The binder in this tutorial covers a surface of PDZ and LIM domain protein 2 made of a few short strands and the loops around them, along with a C-terminal tail that comes from Nonstructural protein 1. This surface mixes nonpolar side chains with threonines and glutamates. The binder is a nanobody (VHH), with three variable loops, CDR1 to CDR3, on a supporting framework.

Target sequence: MALTVDVAGPAPWGFRITGGRDFHTPIMVTKVAERGKAKDADLRPGDIIVAINGESAEGMLHAEAQSKIRQSPSPLRLQLDRSTIESEV

Starting binder sequence: EVQLQASGGGLVQAGGSLRLSCAASGSIPPNTWMAWYRQSPGKERELVAKSMLEVNLYADSVKGRFTISNDAAKNTVDLQMNSLKPEDTAVYYCNAKQVPLRPSERNGKQVWGQGTQVTVSS

Here is the predicted structure of the unmutated complex.
């Protein structure tokens, strides 16, 4: 499921990511703080980040993605793929 | 091409435990959801748990009772099932589905294992 969330600023945003081109994985949300701005925006563990502030996250290195998130102005806009294995073709 | 073999099913009394194992015939790419599904007669196949990297997700009906474990060194994904109930009786299926790494990739590769029967007696 493709969707967009806006995380109200300022940082800290209240979530952690894993993955990136250097790990041969998508950039994925791993943790969302229980009482944080990302939680308020309904960001969830397992969300795949496909764009950060309109810039494609495909092919980003892990550190590159972390930097763009940390340095984001408010709001942090994330385009997500929340699609899972429920959709069989 | 990877093949999945599920095992560990059986008959167990309510309140008991079972551990299911899913063995892959080769390395699973890291951009892959490894999952366990189940299906009871007359019902739709439903997701039980899935795992990619350090993220594990569970159906509400099994949270706190089931634990998924992904062991890349052994090419296995296991499902530890505790506090089993008669409602958990089903055929359990292992599944692997790749997440596309590029926008141009439309279809993630998907593989199903054979089912393994779990029967929980009251």
């Amino acid at each position: 499921m493709a969707l967009t969330v806006d995380v109200a600023g300022p940082a800290p945003w209240g979530f952690r990511i894993t993955g990136g081109r250097d790990f041969h994985t998508p950039i994925m949300v791993t943790k969302v703080a229980e009482r944080g701005k990302a939680k308020d925006a309904d960001l969830r563990p397992g969300d795949i980040i496909v764009a950060i502030n309109g810039e494609s996250a495909e092919g980003m290195l892990h550190a590159e993605a972390q930097s763009k998130i940390r340095q984001s102005p408010s709001p942090l806009r994330l385009q997500l793929d929340r699609s899972t294995i429920e959709s069989e073709v | 091409e990877v093949q999945l073999q599920a095992s560990g099913g059986g008959l167990v009394q309510a309140g008991g435990s079972l551990r299911l194992s899913c063995a892959a015939s080769g390395s699973i790419p890291p951009n892959t959801w490894m999952a366990w599904y189940r299906q009871s007669p007359g019902k739709e196949r439903e997701l039980v748990a899935k795992s990619m990297l350090e993220v594990n997700l569970y159906a509400d009906s099994v949270k706190g009772r089931f634990t998924i474990s992904n062991d890349a060194a052994k090419n296995t994904v296991d499902l530890q099932m505790n506090s089993l109930k008669p409602e958990d009786t089903a055929v359990y299926y292992c599944n692997a589905k790749q997440v596309p790494l590029r926008p141009s990739e439309r279809n993630g590769k998907q593989v199903w294992g054979q089912g393994t029967q779990v029967t929980v007696s009251s």

Residues are numbered sequentially along each chain, without an antibody numbering scheme. Every structure and binding outcome here is a computer prediction, and none is measured. Each trial mutates the parent sequence, meaning the best design so far, and is compared with it.

## Trial 1: Asn31Tyr and Leu101Ile

The binder's Asn31, in CDR1, grazes the target loop formed by His24, Thr25 and Pro26. Its Leu101, in CDR3, rests against Thr25 and Pro26. Is the variant with Asn31Tyr and Leu101Ile predicted to gain or lose affinity?

Result: It loses a great deal of predicted affinity, and the parent sequence stays. No reliable bound arrangement emerges, so there are no new contacts to read, and this trial alone cannot separate the two mutations.

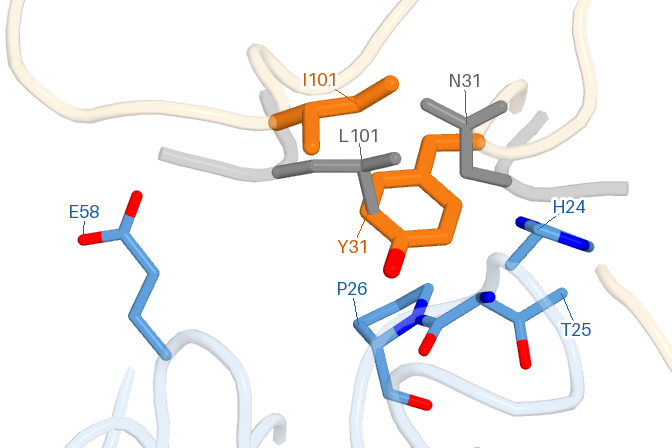
Asn31Tyr and Leu101Ile near the target's His24, Thr25, Pro26 and Glu58, with old side chains gray, new ones orange and target residues blue. These views use one predicted model apiece and draw its polar contacts as dashes; the text counts only contacts that most of the models share.

## Trial 2: Leu101Ile

Could Leu101Ile alone, replacing the leucine that lies on the target's Thr25 and Pro26, cost the binder some of its predicted grip?

Result: No, the modelled grip stays about as before, and the parent sequence is kept. Ile101 sits against the target's His24 instead, and the binder's Trp112 loses contact with the target's Glu88. A similar nonpolar side chain seems acceptable, which casts suspicion on Asn31Tyr in trial 1.

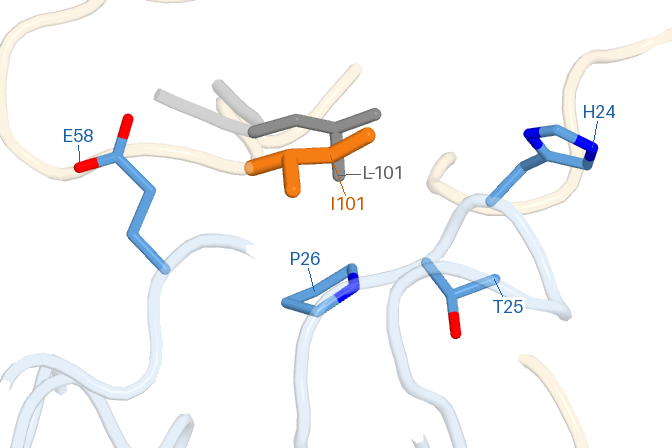
Leu101Ile with the target's His24, Thr25, Pro26 and Glu58.

## Trial 3: Asn31Phe

The binder's Asn31 is small and polar, and only brushes the target's His24 to Pro26 loop. Is Asn31Phe an upgrade for predicted binding?

Result: No, it is a large predicted downgrade, and is discarded. Again no dependable complex forms in the model. Both variants with an aromatic ring here fare badly, so the position may lack room for one, or CDR1 may need asparagine for its shape.

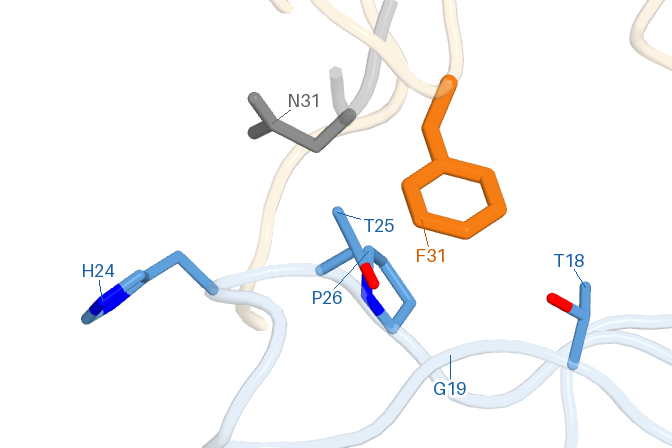
Asn31Phe with the target's Thr18, Gly19, His24, Thr25 and Pro26.

## Trial 4: Pro103Ser

The binder's Pro103, in CDR3, leans on the target's Glu58. In which direction does Pro103Ser push predicted binding?

Result: Upward, and this variant becomes the parent sequence. Ser103 hydrogen-bonds to Glu58, although the binder's Trp112 comes away from the target's Glu88. Proline cannot donate a hydrogen bond, whereas serine offers both a hydroxyl and a backbone NH, which probably makes it a better partner for a carboxylate.

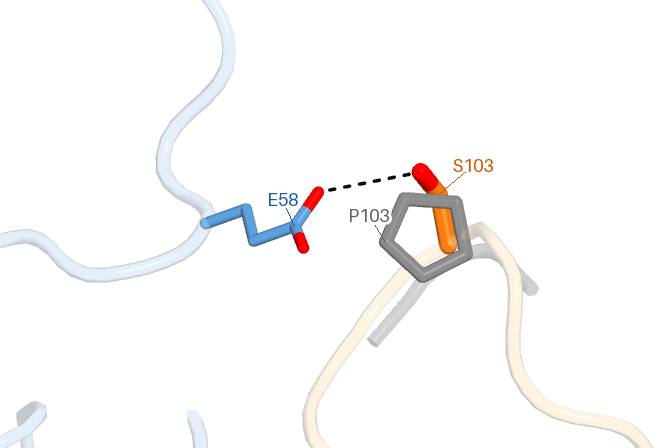
Pro103Ser with the target's Glu58.

## Trial 5: Gln98Glu

The binder's Gln98, in CDR3, has no lasting contact with the target. Would you expect Gln98Glu, which adds a negative charge, to be favourable for binding?

Result: The prediction is neutral, and the parent sequence stays. Glu98 makes no stable contact either, so the charge probably lies too far from the target to matter.

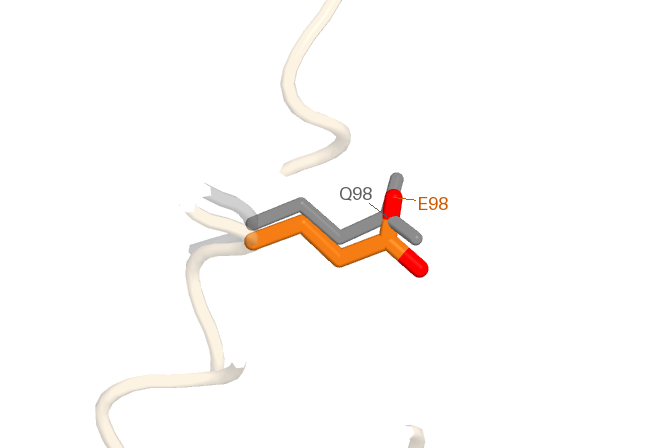
Gln98Glu, with no target residue close enough to be drawn.

## Trial 6: Leu57Phe

The binder's Leu57, in CDR2, lightly touches the target's Pro45. Weaker or stronger in the model: the binder with Leu57Phe?

Result: Much weaker in the model, so the mutation is dropped. Phe57 only skims the target's Pro45 and Gly46. These contacts do not explain so large a loss, though a rigid ring might disturb how CDR2 settles.

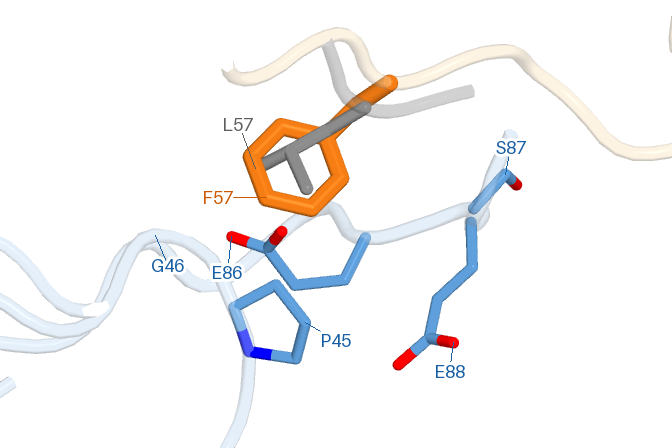
Leu57Phe with the target's Pro45, Gly46, Glu86, Ser87 and Glu88.

## Trial 7: Lys50Thr

The binder's Lys50, in CDR2, hydrogen-bonds to the target's Ser83. Does the Lys50Thr variant gain or lose predicted affinity?

Result: Neither to any clear degree, and the parent sequence is retained. The shorter Thr50 has no persistent target contact, while the binder's Val55 picks up the target's Gly46. The bond to Ser83 appears dispensable, or the new contact may offset its loss.

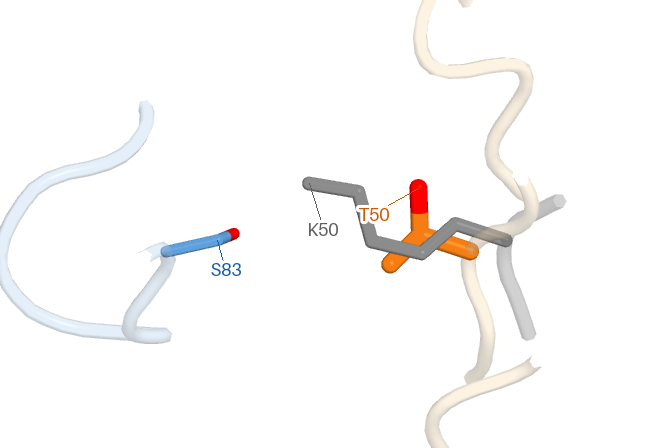
Lys50Thr with the target's Ser83.

## Trial 8: Pro30Phe

The binder's Pro30, in CDR1, nestles against the target's His24 and Thr25. Could Pro30Phe loosen the predicted grip?

Result: Yes, the modelled grip loosens, and Pro30 stays. Despite its size, Phe30 only glances off Thr25. Proline's compact ring probably fits this target loop better, and may also hold CDR1 in shape.

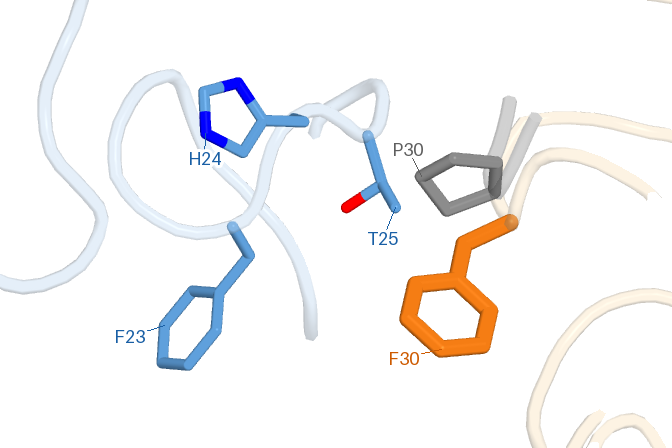
Pro30Phe with the target's Phe23, His24 and Thr25.

## Trial 9: Arg102His

The binder's Arg102, in CDR3, lies against the target's Glu58. Is Arg102His a predicted upgrade over the parent sequence?

Result: No, it is a sideways move in the prediction, and is not carried forward. His102 keeps the packing against Glu58 and hydrogen-bonds to it. Arginine's full positive charge thus seems unnecessary, and a new hydrogen bond need not bring a net gain.

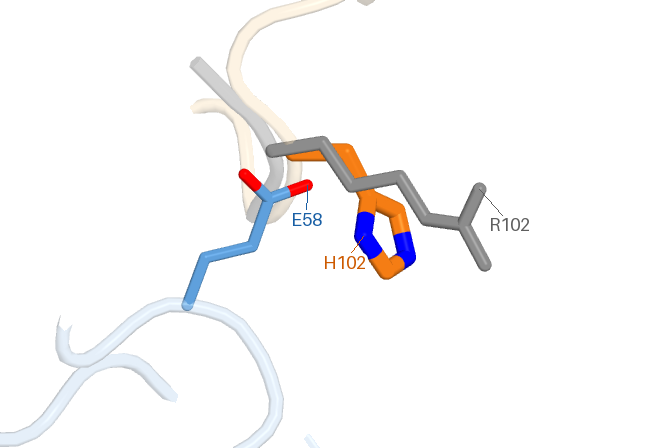
Arg102His with the target's Glu58.

## Trial 10: Leu53Asn and Leu101Val

The binder's Leu53, in CDR2, contacts the target's Thr25 and Met28, and its Leu101 now covers His24, Thr25 and Pro26. Which way do Leu53Asn and Leu101Val together push predicted binding?

Result: Downward, so both are set aside. Asn53 touches and hydrogen-bonds to Thr25 but loses Met28, and Val101 only just reaches the target's His24 and Glu58. Lost nonpolar contact plausibly outweighs the new bond, but neither mutation can be blamed individually.

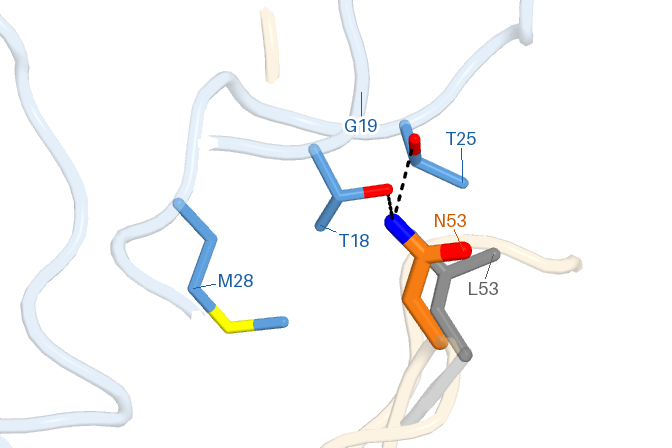
Leu53Asn with the target's Thr18, Gly19, Thr25 and Met28.

## Trial 11: Lys50Thr and Val55Met

The binder's Lys50 bonds to the target's Ser83, and its Val55, in CDR2, sits on the target's Met28 and Thr30. Could you say whether Lys50Thr with Val55Met is favourable for predicted binding?

Result: It is predicted to be very unfavourable, and the parent sequence stands. Thr50 grazes the target's Ser83 and Ile85, while Met55 spreads over Met28, Thr30, Pro45 and Gly46. However, the binder's Met52, Glu54 and Leu101 lose the target's Met28, Thr30 and His24, respectively. Since Lys50Thr alone is neutral, the longer methionine is the likelier cause, perhaps by displacing its neighbours.

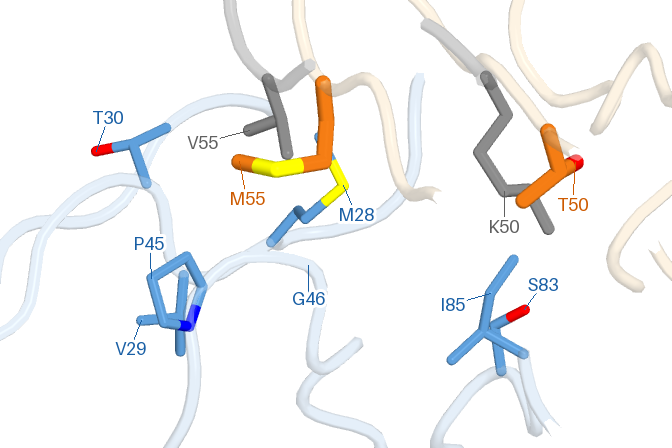
Val55Met and Lys50Thr with the target's Met28, Val29, Thr30, Pro45, Gly46, Ser83 and Ile85.

## Trial 12: Trp33Asn and Met52Gln

The binder's Trp33, in CDR1, and Met52, in CDR2, both press on the target's Met28. Is binding predicted to be weaker or stronger with Trp33Asn and Met52Gln?

Result: Far weaker in the prediction, and neither is kept. Asn33 holds no steady contact, while Gln52 stays on Met28 and hydrogen-bonds to the backbone of the target's Gly46. The binder shifts: its Glu54 bonds to the target's Thr18 and its Val55 meets Pro45, but its Pro30 leaves Thr25 and its Val99 leaves Ile48. Met28 probably prefers nonpolar neighbours, though each mutation's share is unknown.

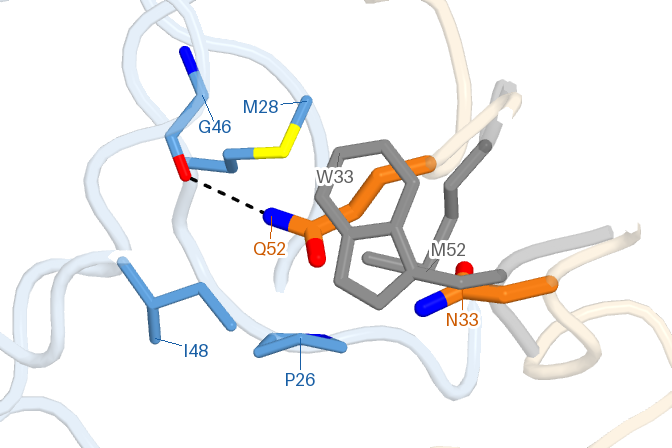
Met52Gln and Trp33Asn with the target's Pro26, Met28, Gly46 and Ile48.

## Trial 13: Val55Trp

The binder's Val55 rests on the target's Met28 and Thr30. Does the Val55Trp variant lose or gain predicted affinity?

Result: It loses heavily in the prediction, and valine stays. The model finds no convincing placement for the binder. Together with the methionine variant, this suggests that the site suits a small side chain.

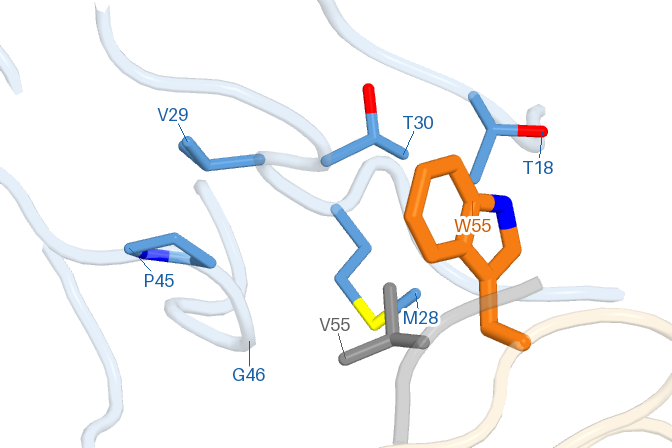
Val55Trp with the target's Thr18, Met28, Val29, Thr30, Pro45 and Gly46.

## Trial 14: Leu101Arg

The binder's Leu101 lies across the target's His24, Thr25 and Pro26. Might Leu101Arg cost some of the predicted grip?

Result: Yes, the computed grip loosens, and leucine is kept. Arg101 leaves that loop and makes only faint contact with the target's Glu58. With isoleucine tolerated and valine part of a weaker pair, the position seems to favour a nonpolar side chain of about leucine's size.

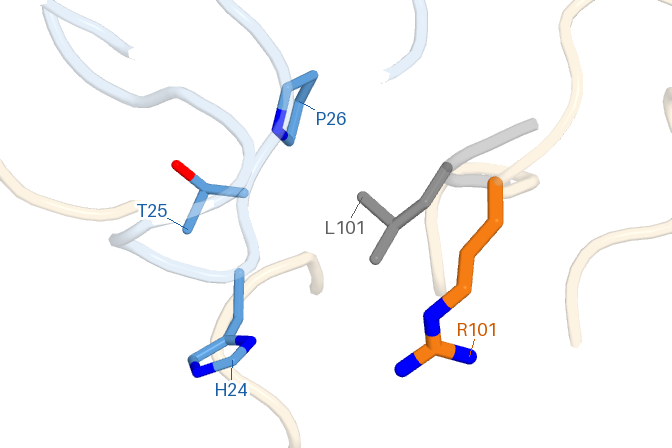
Leu101Arg with the target's His24, Thr25 and Pro26.

## Trial 15: Glu54Pro and Lys109Pro

The binder's Glu54, in CDR2, touches the target's Thr30, while its Lys109, in CDR3, has no regular target contact. Are Glu54Pro and Lys109Pro together an upgrade for predicted binding?

Result: Yes, they are a predicted upgrade, and both enter the parent sequence. Pro54 packs against the target's Thr18 as well as Thr30, and Pro109 stays clear of the target. The binder's Met52 gains the target's Pro26 and its Val55 gains Gly46, while its Leu53 loses Thr25. Closer CDR2 packing or stiffer loops could be responsible, but neither proline is tested alone.

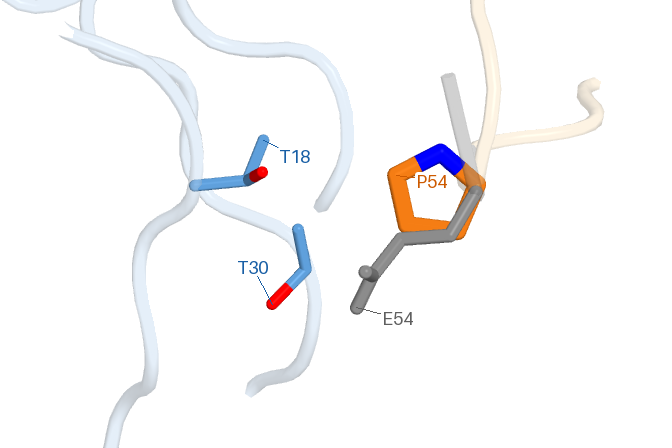
Glu54Pro with the target's Thr18 and Thr30.

## Trial 16: Arg102Ser

In the present parent sequence, the binder's Arg102 only brushes the target's Glu58. In which direction does Arg102Ser move predicted binding?

Result: It stays about level, so arginine remains. Ser102 settles against Glu58. Arginine, histidine and serine all perform similarly, suggesting that size and charge matter little here.

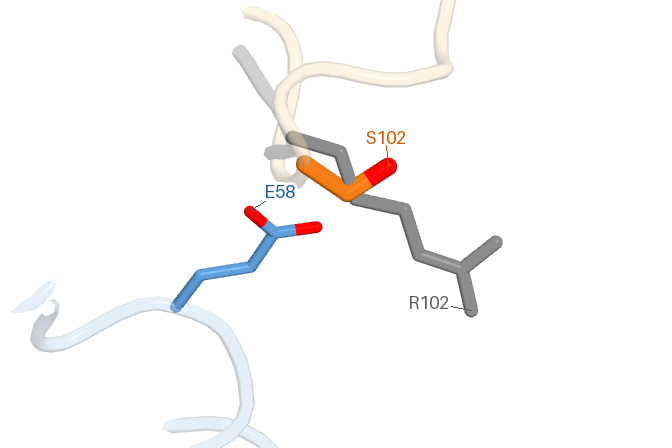
Arg102Ser with the target's Glu58.

## Trial 17: Pro54Lys

The binder's Pro54 sits against the target's Thr18 and Thr30. Would you expect Pro54Lys to be a favourable change?

Result: It is strongly unfavourable in the prediction, and proline stays. Lys54 keeps no stable contact. The binder's Met52 and Val55 lose the target's Pro26 and Gly46, although its Pro30 regains His24 and its Leu53 regains Thr25. Proline probably helps seat CDR2. Lysine's charge may also matter, since the flexible glutamate found here earlier does reach Thr30.

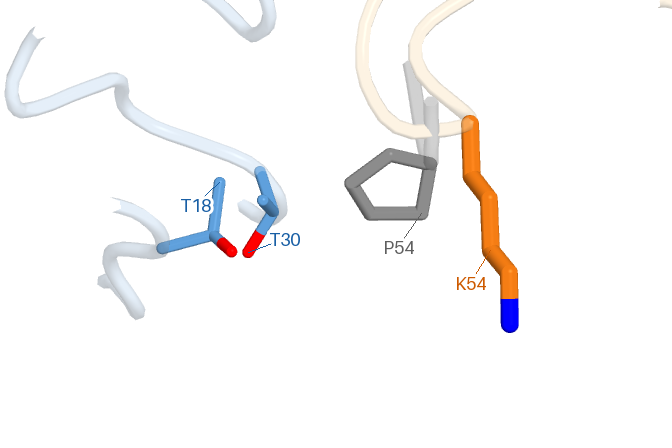
Pro54Lys with the target's Thr18 and Thr30.

## Trial 18: Gly108Thr

The binder's Gly108, in CDR3, makes no sustained contact with the target. Weaker or stronger in the model: the binder with Gly108Thr?

Result: Stronger in the model, and this variant becomes the parent sequence. Thr108 does not engage the target either, so contacts do not explain the gain. Replacing a flexible glycine may steady CDR3.

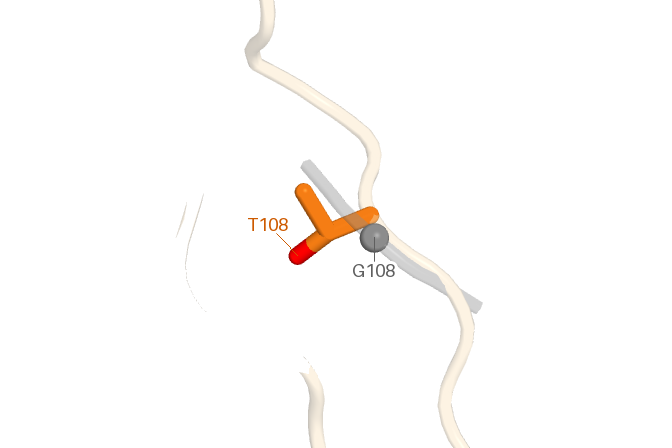
Gly108Thr, with no target residue close enough to be drawn.

## What the target wants from a binder

The best design overall carries Glu54Pro, Pro103Ser, Gly108Thr and Lys109Pro. It is predicted to bind far better than the starting design, with a confidently modelled interface.

Final binder sequence: EVQLQASGGGLVQAGGSLRLSCAASGSIPPNTWMAWYRQSPGKERELVAKSMLPVNLYADSVKGRFTISNDAAKNTVDLQMNSLKPEDTAVYYCNAKQVPLRSSERNTPQVWGQGTQVTVSS

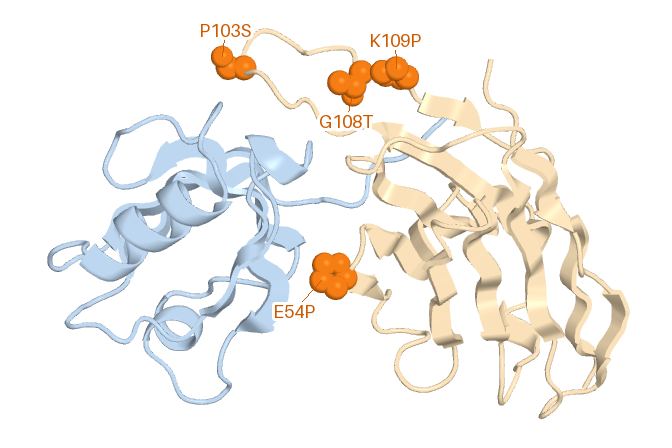
The final complex, with the target pale blue, the binder pale orange and the side chains that differ from the start as orange spheres.

The predictions favour a close-fitting nonpolar centre. The binder's Trp33, Met52 and Val55 surround the target's Met28, its Pro54 lies on Thr18 and Thr30, and its Val99 meets Ile48. On the target's His24 to Pro26 loop, they favour a compact proline at binder position 30 and leucine or isoleucine at 101.

At the target's Glu58, they favour a small hydrogen-bond donor at binder position 103: in the final model, Ser103 bonds through both side chain and backbone. Position 102 accepts varied polar residues. The binder's Glu44, Leu47 and Lys50 meet the target's Ser87, Ile85 and Ser83, respectively, though Lys50 seems replaceable and the other two are untested. Away from the interface, the favoured design has threonine at 108 and proline at 109, which may restrain CDR3.

The predictions argue against aromatic rings at binder positions 30, 31, 55 and 57, lysine at 54 and arginine at 101. They also disfavour variants that put polar residues in place of the nonpolar ones around the target's Met28, even when new hydrogen bonds form.